Designing a minibinder against a Virgisporangium sulfate transporter

The target is a sulfate transporter from Virgisporangium.

Target sequence: MKALQSTVDGELTIVTVAAQNQRLQALLTGDAAVSVDLSGVTEVDTAGLQVLLLAVREAERVGVPLQFHSPSAPVRAVLDLTGLTDEVCSPEMSQA

Starting binder sequence: SELEDLSDEELAARAKRIVEEQGEDVEEALGPGWKELIAEVYLLILSKIQAMSRSKRRKYAKKMKSKRPKPKGDGGDIFRAFHEAVDALARRD

Co-folded model of the target and the binder:
């Protein structure tokens, strides 16, 4: 298996932000590329958006390729409103 | 004179204060370097909110409103402080 496959399920909000951030960041401590399915996210707020952007920025800083994909309707709504879809769901992480 | 009129320098100063107030908890929970990363993400989100029309900011604020009790001491307090700061900007009339 070439990339670590994972998901975010449930709320990605001020209630869950610590646990969700810790789980995502743990995926970035290894050497493998990481692919994360967002179709199970049922609710997201600004704290959840922070977590997603933090994962992207940390992955860049440590050199782990990270892809978020399949955003649920709540995730798509927040990314559309903020214009951050490409920042979070970048189609190519291999452009170096 | 609220957040929607703040310069980049004032926004950065607000981010720095939140980091100073919450930052030791962040480093204990998440590790070194996280204060800077969180502040960078906060400023990116704020820049997007400031660029929104008033109508769009109201839509954003309504979607992002949380009525749930906020956990404390779990390593998430800095995220919640920044959430409140963004929420205040988005709710400006």
């Amino acid at each position: 298996m070439k990339a670590l496959q994972s998901t975010v399920d449930g709320e990605l909000t001020i209630v869950t932000v610590a646990a969700q951030n810790q789980r995502l960041q743990a995926l970035l401590t290894g050497d493998a590329a990481v692919s994360v399915d967002l179709s199970g996210v049922t609710e997201v707020d600004t704290a959840g958006l922070q977590v997603l952007l933090l994962a992207v920025r940390e992955a860049e800083r440590v050199g782990v390729p990270l892809q978020f994909h399949s955003p649920s309707a709540p995730v798509r709504a927040v990314l559309d409103l903020t214009g951050l879809t490409d920042e979070v769901c970048s189609p190519e992480m291999s452009q170096a | 004179s609220e957040l929607e009129d703040l310069s980049d320098e004032e926004l950065a100063a607000r981010a720095k204060r939140i980091v100073e107030e919450q930052g030791e908890d962040v480093e204990e929970a998440l590790g070194p370097g996280w204060k800077e990363l969180i502040a960078e993400v906060y400023l990116l989100i704020l820049s997007k909110i400031q660029a929104m029309s008033r109508s769009k900011r109201r839509k954003y604020a309504k979607k992002m409103k949380s009525k749930r009790p906020k956990p404390k001491g779990d390593g998430g307090d800095i995220f919640r402080a920044f959430h409140e700061a963004v929420d205040a900007l988005a709710r400006r009339d």

Every structure and every change in binding here is a prediction, not a measurement.

1. Q: Consider W34K, in the binder's helix 2, where Trp34 rests against target Gln25 and Leu54. Does it raise, lower or preserve predicted binding? A: It lowers it sharply, so the starting sequence remains the working design. Lys34 sits near target Arg61, the pose shifts, and binder Glu40 loses its salt bridge to target Arg57. Losing a broad ring and bringing positive charges together probably both hurt.

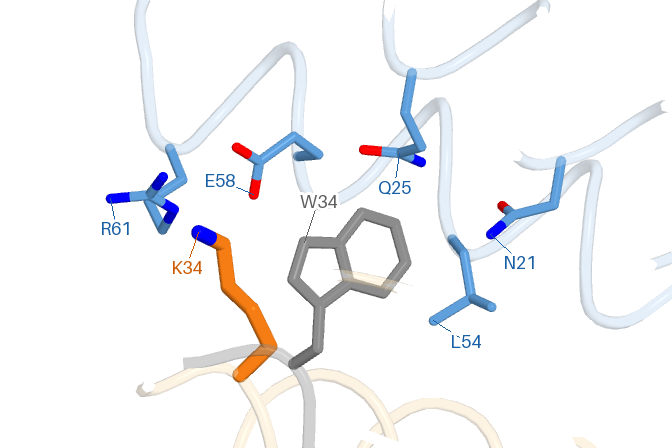
W34K near target Gln25, Leu54 and Arg61, with the old side chain gray, the new one orange and target residues blue. These views use one predicted model apiece and draw its polar contacts as dashes; only those that persist from model to model count as bonds in the text.

2. Q: Binder loop residue Ser66 touches target Ile14. In which direction does S66E push predicted binding? A: It stays about level, and Ser66 is retained. Glu66 lies near target Glu43, but a loop may be flexible enough to tolerate the like charges.

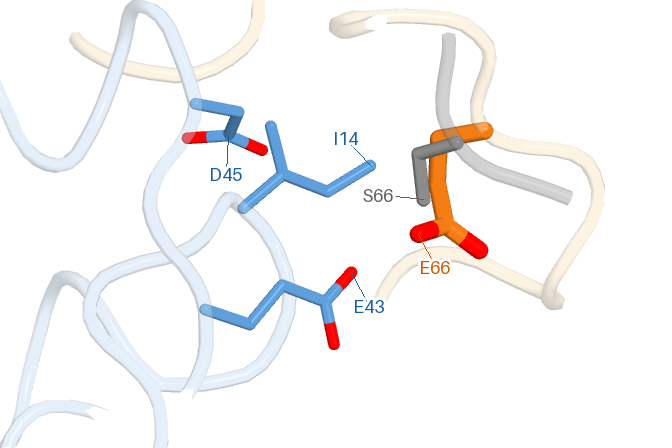
S66E beside target Ile14, Glu43 and Asp45.

3. Q: Binder loop residue Arg68 forms a salt bridge with target Glu11 and touches target Val15. Is R68Y predicted to be a poorer binder than the working design? A: Yes, far poorer, and it is dropped. The variant cannot be placed reliably, so blaming the removal of the charge is only an inference.

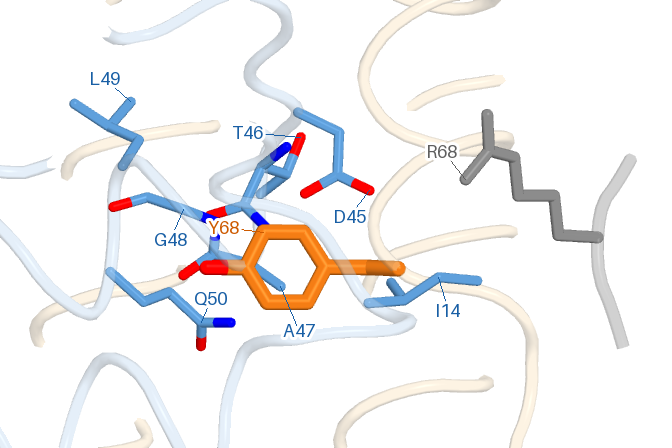
R68Y laid onto the earlier design's pose, near target Ile14, Asp45 and Thr46.

4. Q: Val41, in binder helix 2, meets target Gln50, Leu53 and Leu54. Where does V41A land in predicted binding? A: On par with the working design, which keeps valine. Alanine still reaches both leucines, which may suffice, even though binder Glu40 loses its salt bridge.

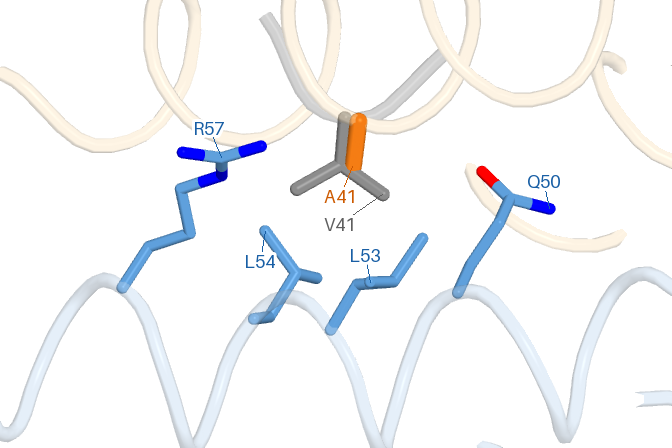
V41A among target Gln50, Leu53, Leu54 and Arg57.

5. Q: Consider L30I, I45F, M64I and F82W. Binder Leu30 (helix 1) and Phe82 (helix 4) graze target Asn21 and Gln50, respectively. Binder Ile45 (helix 2) meets target Thr46, Leu49, Gln50 and Leu53, and binder Met64 (loop) meets target Asp45 and Val78. Is predicted binding raised, lowered or preserved? A: Greatly lowered, and none is kept. No dependable pose emerges, so contacts cannot explain the loss, though the larger rings might crowd the interface.

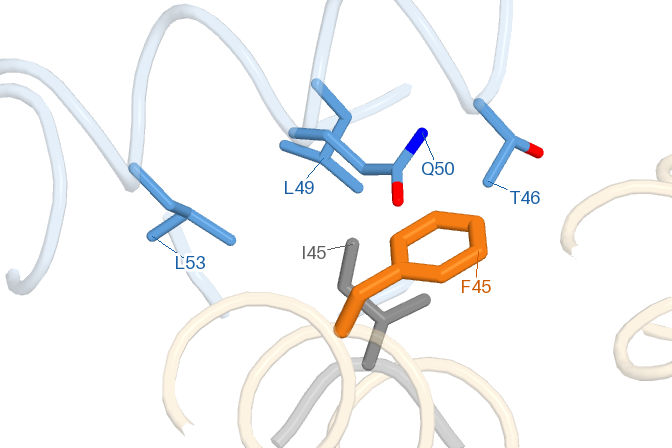
I45F laid onto the earlier design's pose, near target Leu49, Gln50 and Leu53.

6. Q: In binder helix 2, Tyr42 has no lasting partner and Lys48 touches target Thr82 and Leu84. Binder Lys63 (helix 3) meets target Ala77 and Leu81, and binder His83 (helix 4) meets target Ile14, Asp45, Thr46 and Ala47. Which way do Y42Q, K48R, K63L and H83M push predicted binding? A: Upward, and this becomes the working design. Gln42 hydrogen-bonds to target Gln50, and Arg48 to the backbone of target Thr82 and Gly83. Leu63 retains target Ala77, Met83 keeps the histidine's partners, and binder Asp87 gains a hydrogen bond to target Thr46. The added bonds may help, but no single replacement can be credited.

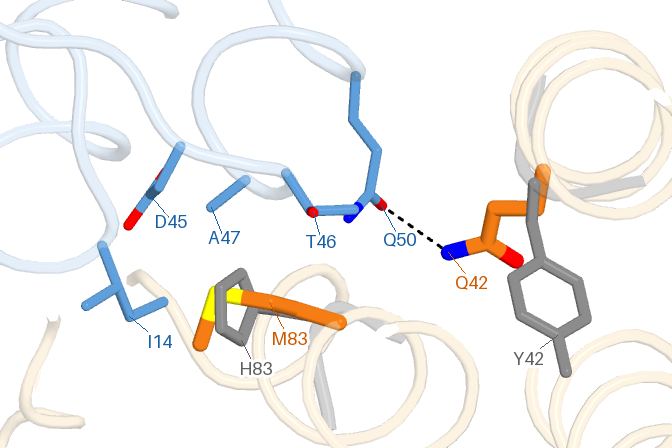
H83M and Y42Q with target Ile14, Thr46, Ala47 and Gln50.

7. Q: Arg80, in binder helix 4, leans on target Ile14. Is R80Y a poorer binder in the prediction? A: No, a better one, and it is carried forward. Tyr80 meets the same isoleucine, which binder Arg68 now touches too. An aromatic ring plausibly covers this hydrophobic side chain better than a charged arginine does.

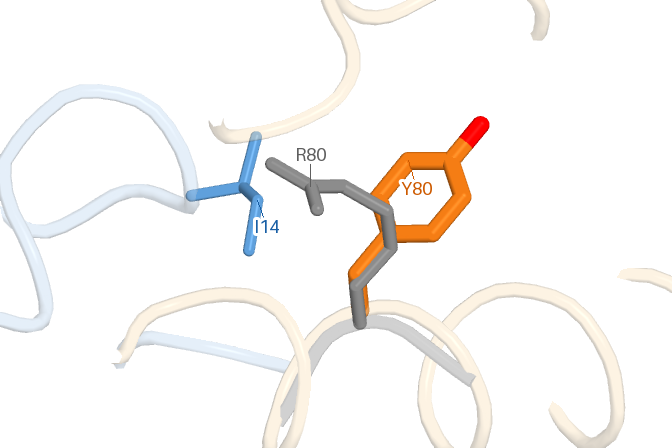
R80Y beside target Ile14.

8. Q: Leu37, in binder helix 2, contacts target Leu54, Arg57 and Glu58. Where is L37K expected to land relative to the working design? A: About level, so leucine stays. Lys37 forms a salt bridge with target Glu58 but approaches target Arg61, and attraction may offset the repulsion and lost packing.

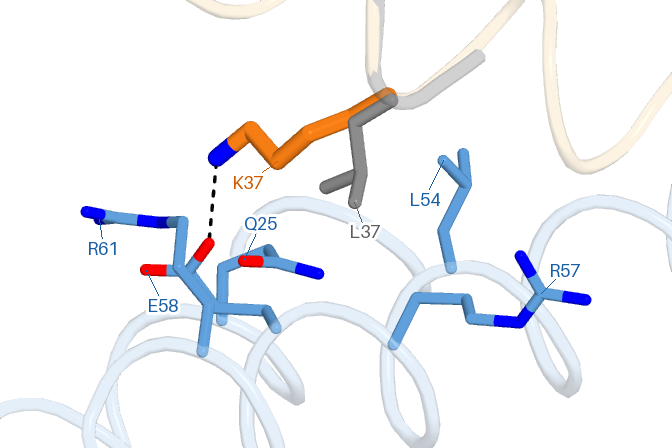
L37K near target Leu54, Arg57, Glu58 and Arg61.

9. Q: Consider W34F, I45Y, M52Q and Y60F. In binder helix 2, Trp34 meets target Gln25 and Leu54, and Ile45 meets target Leu49, Gln50 and Leu53. Binder Met52 (loop) and Tyr60 (helix 3) cover target Leu81 and Thr82, the tyrosine also hydrogen-bonding to target Thr46. Does predicted binding rise, fall or hold? A: It falls steeply, and the set is discarded. Phe34 and Gln52 keep their predecessors' partners, but Phe60 lacks the hydrogen bond, and Tyr45 leaves target Gln50 and Leu53 for Thr46, Thr82 and Leu84. It may displace binder Arg48, which loses target Thr82.

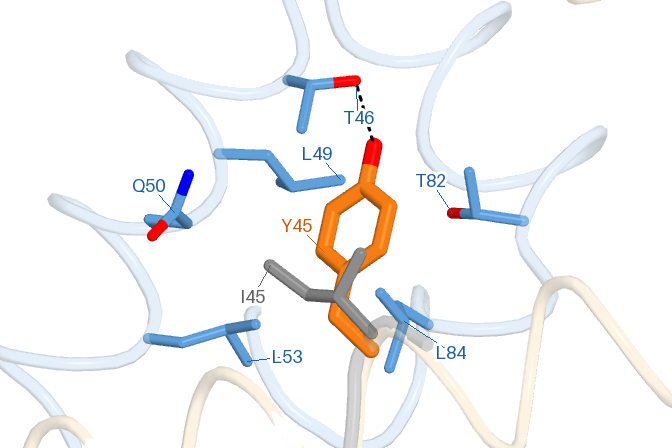
I45Y among target Thr46, Leu49, Thr82 and Leu84.

10. Q: Binder Glu40 (helix 2) pairs with target Arg57, binder Gln42 and Tyr60 hydrogen-bond to target Gln50 and Thr46, respectively, and binder Met83 sits against that threonine and its neighbours. Which way do E40M, Q42H, Y60L and M83F push predicted binding? A: Far downward, so none is adopted. His42 keeps its hydrogen bond, but Met40 forfeits the salt bridge, Leu60 leaves target Leu81 and Thr82, and target Thr46 loses binder residue 83 and its bonds to binder residues 60 and 87. These losses probably add up.

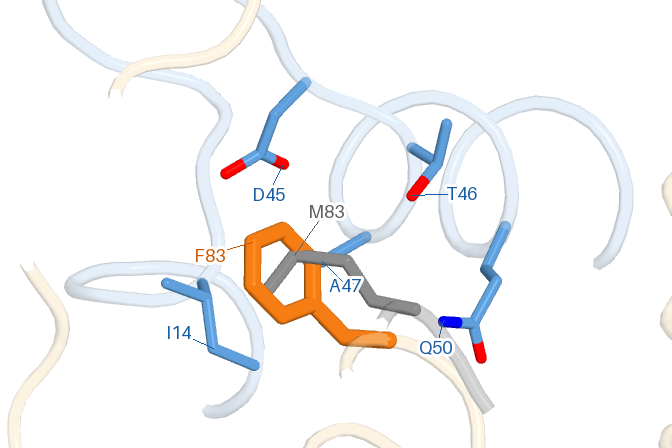
M83F near target Ile14, Asp45, Thr46 and Ala47.

11. Q: Ile38, in binder helix 2, touches target Leu54. Is I38L predicted to bind more poorly? A: No, it is predicted to bind better, and it joins the working design. Leu38 has the same partner, so the contacts do not explain the gain. Leucine's different branching may suit the helix or fit more snugly.

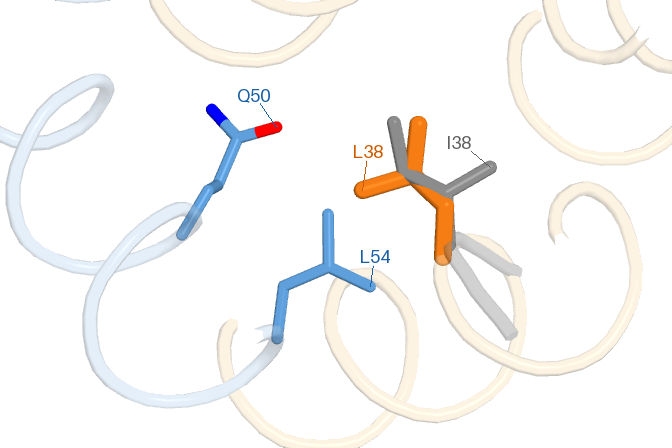
I38L beside target Gln50 and Leu54.

12. Q: Gln42, in binder helix 2, hydrogen-bonds to target Gln50. Where does Q42K land in predicted binding? A: Far below the working design, so glutamine stays. Lys42 only brushes that partner, and binder Val41 loses target Leu54. Lysine can donate hydrogen bonds but cannot accept them, which, along with its charge, may make it a poor match here.

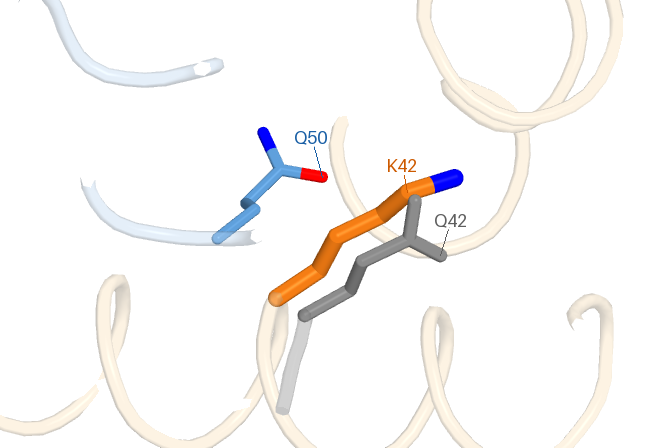
Q42K beside target Gln50.

13. Q: Consider R48V in binder helix 2, where Arg48 bonds to the backbone of target Thr82 and Gly83 and touches target Leu84. Does it raise, lower or preserve predicted binding? A: It roughly preserves it, and Arg48 is retained. Val48 touches only target Thr82, while binder Leu63 gains target Val78 and Leu81. The backbone bonds appear dispensable, or the new packing compensates.

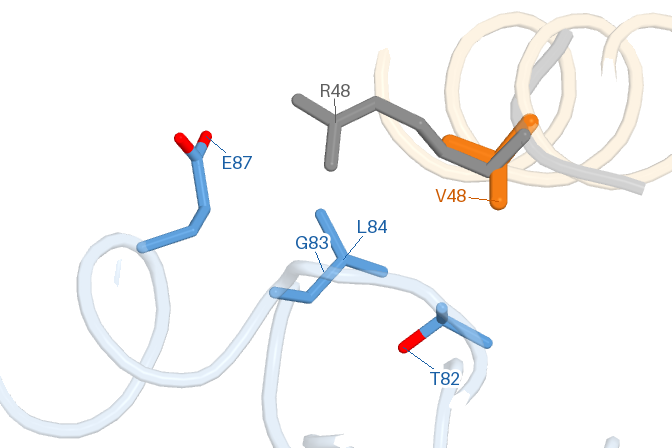
R48V near target Thr82, Gly83 and Leu84.

14. Q: Binder Leu38 meets target Leu54. In the binder's loop, Arg68 touches target Ile14 and pairs with target Glu43, while Asp74 skims target Ala18. Binder Phe79 (helix 4) nestles among target Val17, Ala47, Gln50, Val51 and Leu54. In which direction do L38W, R68K, D74E and F79M push predicted binding? A: Steeply downward, and all are dropped. Trp38 keeps its partner, Lys68 and Glu74 make no stable contact, and Met79 loses target Ala47 and Leu54. A looser loop and thinner hydrophobic cover could both contribute.

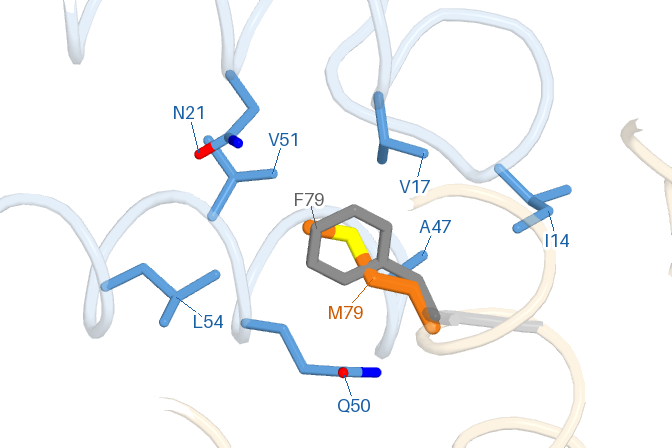
F79M among target Val17, Ala47, Val51 and Leu54.

15. Q: Lys59, in binder helix 3, lies against target Leu81. Is K59Y expected to be a poorer binder? A: No, a roughly equivalent one, and lysine stays. Tyr59 touches the same leucine, suggesting that either a ring or lysine's hydrocarbon stem will serve.

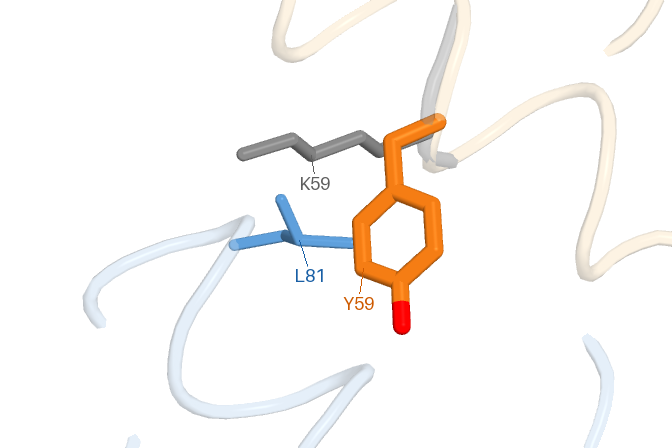
K59Y beside target Leu81.

16. Q: Binder Ile45 meets target Leu49, Gln50 and Leu53, and binder Leu63 meets target Ala77. Binder Lys65 (loop) has no regular partner, and binder Ile78 (helix 4) grazes target Gln50. Where does the variant with I45H, L63F, K65T and I78Y land? A: Far below the working design in predicted binding, so it is set aside. Phe63 and Thr65 gain packing and hydrogen bonds, but His45 loses target Leu53 and Tyr78 finds no partner. A polar ring among leucines may cost more than the new contacts repay, though that replacement is not tested alone.

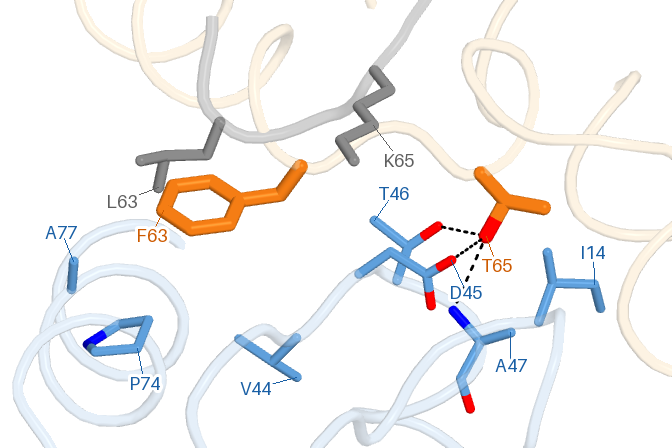
L63F and K65T with target Val44, Asp45, Thr46 and Ala77.

17. Q: Consider L37E, I45L, F79L and D87H. Binder Leu37 touches target Arg57, Glu58 and Arg61, binder Ile45 and Phe79 flank target Gln50, and binder Asp87 (helix 4) bonds to target Thr46. Is predicted binding raised, lowered or preserved? A: Much lowered, and the working design stands. Leu45 keeps its contacts, but Glu37 scarcely reaches the target, Leu79 retains only target Val17, and binder His87 and Trp34 disengage. Weaker anchoring of both helices is the likely cause.

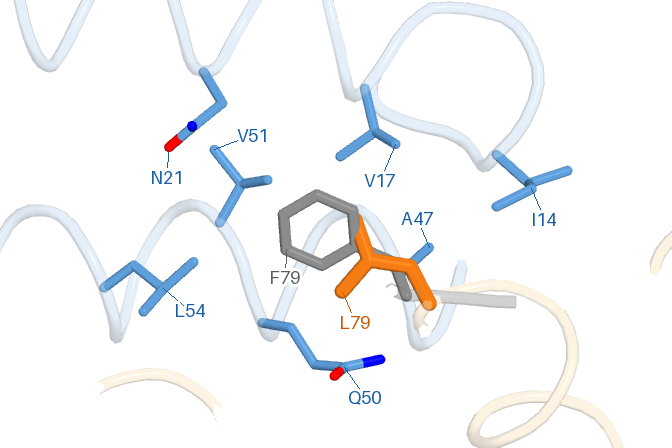
F79L near target Val17, Gln50, Val51 and Leu54.

18. Q: Binder Lys59, Pro69 (loop) and Phe82 touch target Leu81, Val15 and Gln50, respectively, and binder Asp87 bonds to target Thr46. Which way do K59M, P69F, F82V and D87N push predicted binding? A: Strongly downward, and none is kept. All these contacts fade or vanish. Removing proline may also loosen the loop, but the effects cannot be separated.

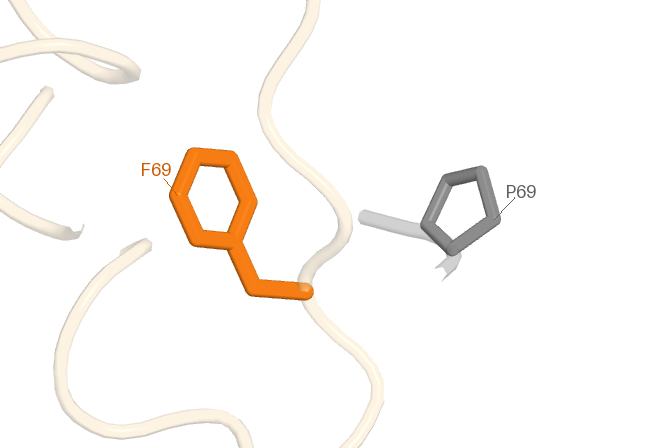
P69F with the old binder laid onto the new pose and no target residue near enough to draw.

19. Q: Binder Leu37 meets target Arg57, Glu58 and Arg61, binder Leu38 and Phe79 share target Leu54, and binder Lys56 (helix 3) touches target Leu81. Do L37F, L38M, K56A and F79E give a poorer predicted binder? A: Yes, a far poorer one, and it is not adopted. Met38 keeps its partner, Phe37 loses target Arg57, Ala56 hardly reaches target Leu81, and Glu79 loses target Val51 and Leu54. A charge in that hydrophobic patch is a plausible, unproven cause.

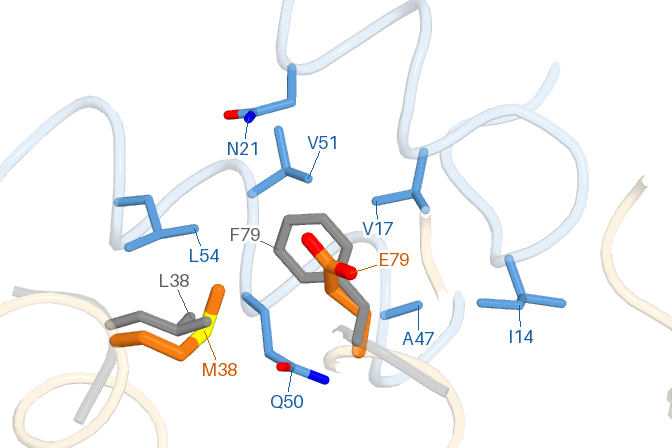
F79E and L38M with target Val17, Gln50, Val51 and Leu54.

The best design carries I38L, Y42Q, K48R, K63L, R80Y and H83M. It is predicted to bind far better than the start, with a confidently modelled interface.

Final binder sequence: SELEDLSDEELAARAKRIVEEQGEDVEEALGPGWKELLAEVQLLILSRIQAMSRSKRRKYAKLMKSKRPKPKGDGGDIFYAFMEAVDALARRD

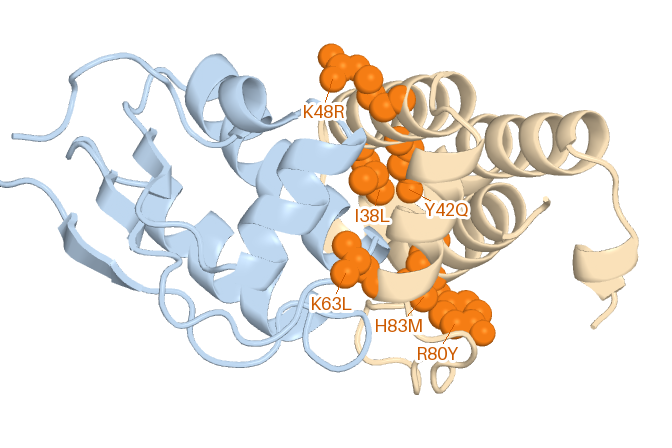
The final complex, with the target pale blue, the binder pale orange and side chains that differ from the start as orange spheres.

What does this target want? The predictions favor hydrophobic cover of target Leu49, Leu53 and Leu54 by binder Trp34, Leu38 and Ile45, and of target Ile14 by binder Tyr80 and Met83. They also favor binder Phe79 against target Val17, Val51 and Leu54, though binder positions 45, 79 and 83 change only alongside others. Among polar contacts, they favor a neutral Gln42 facing target Gln50, Arg68 near the target's acidic side chains and, less certainly, Tyr60 and Asp87 bonding to target Thr46.

Binder positions 37, 41, 48, 59 and 66 each tolerate the replacement tried alone. The predictions argue against lysine at binder positions 34 and 42 and tyrosine at 68 and, more tentatively, against adding a ring at 45 or removing the one at 79.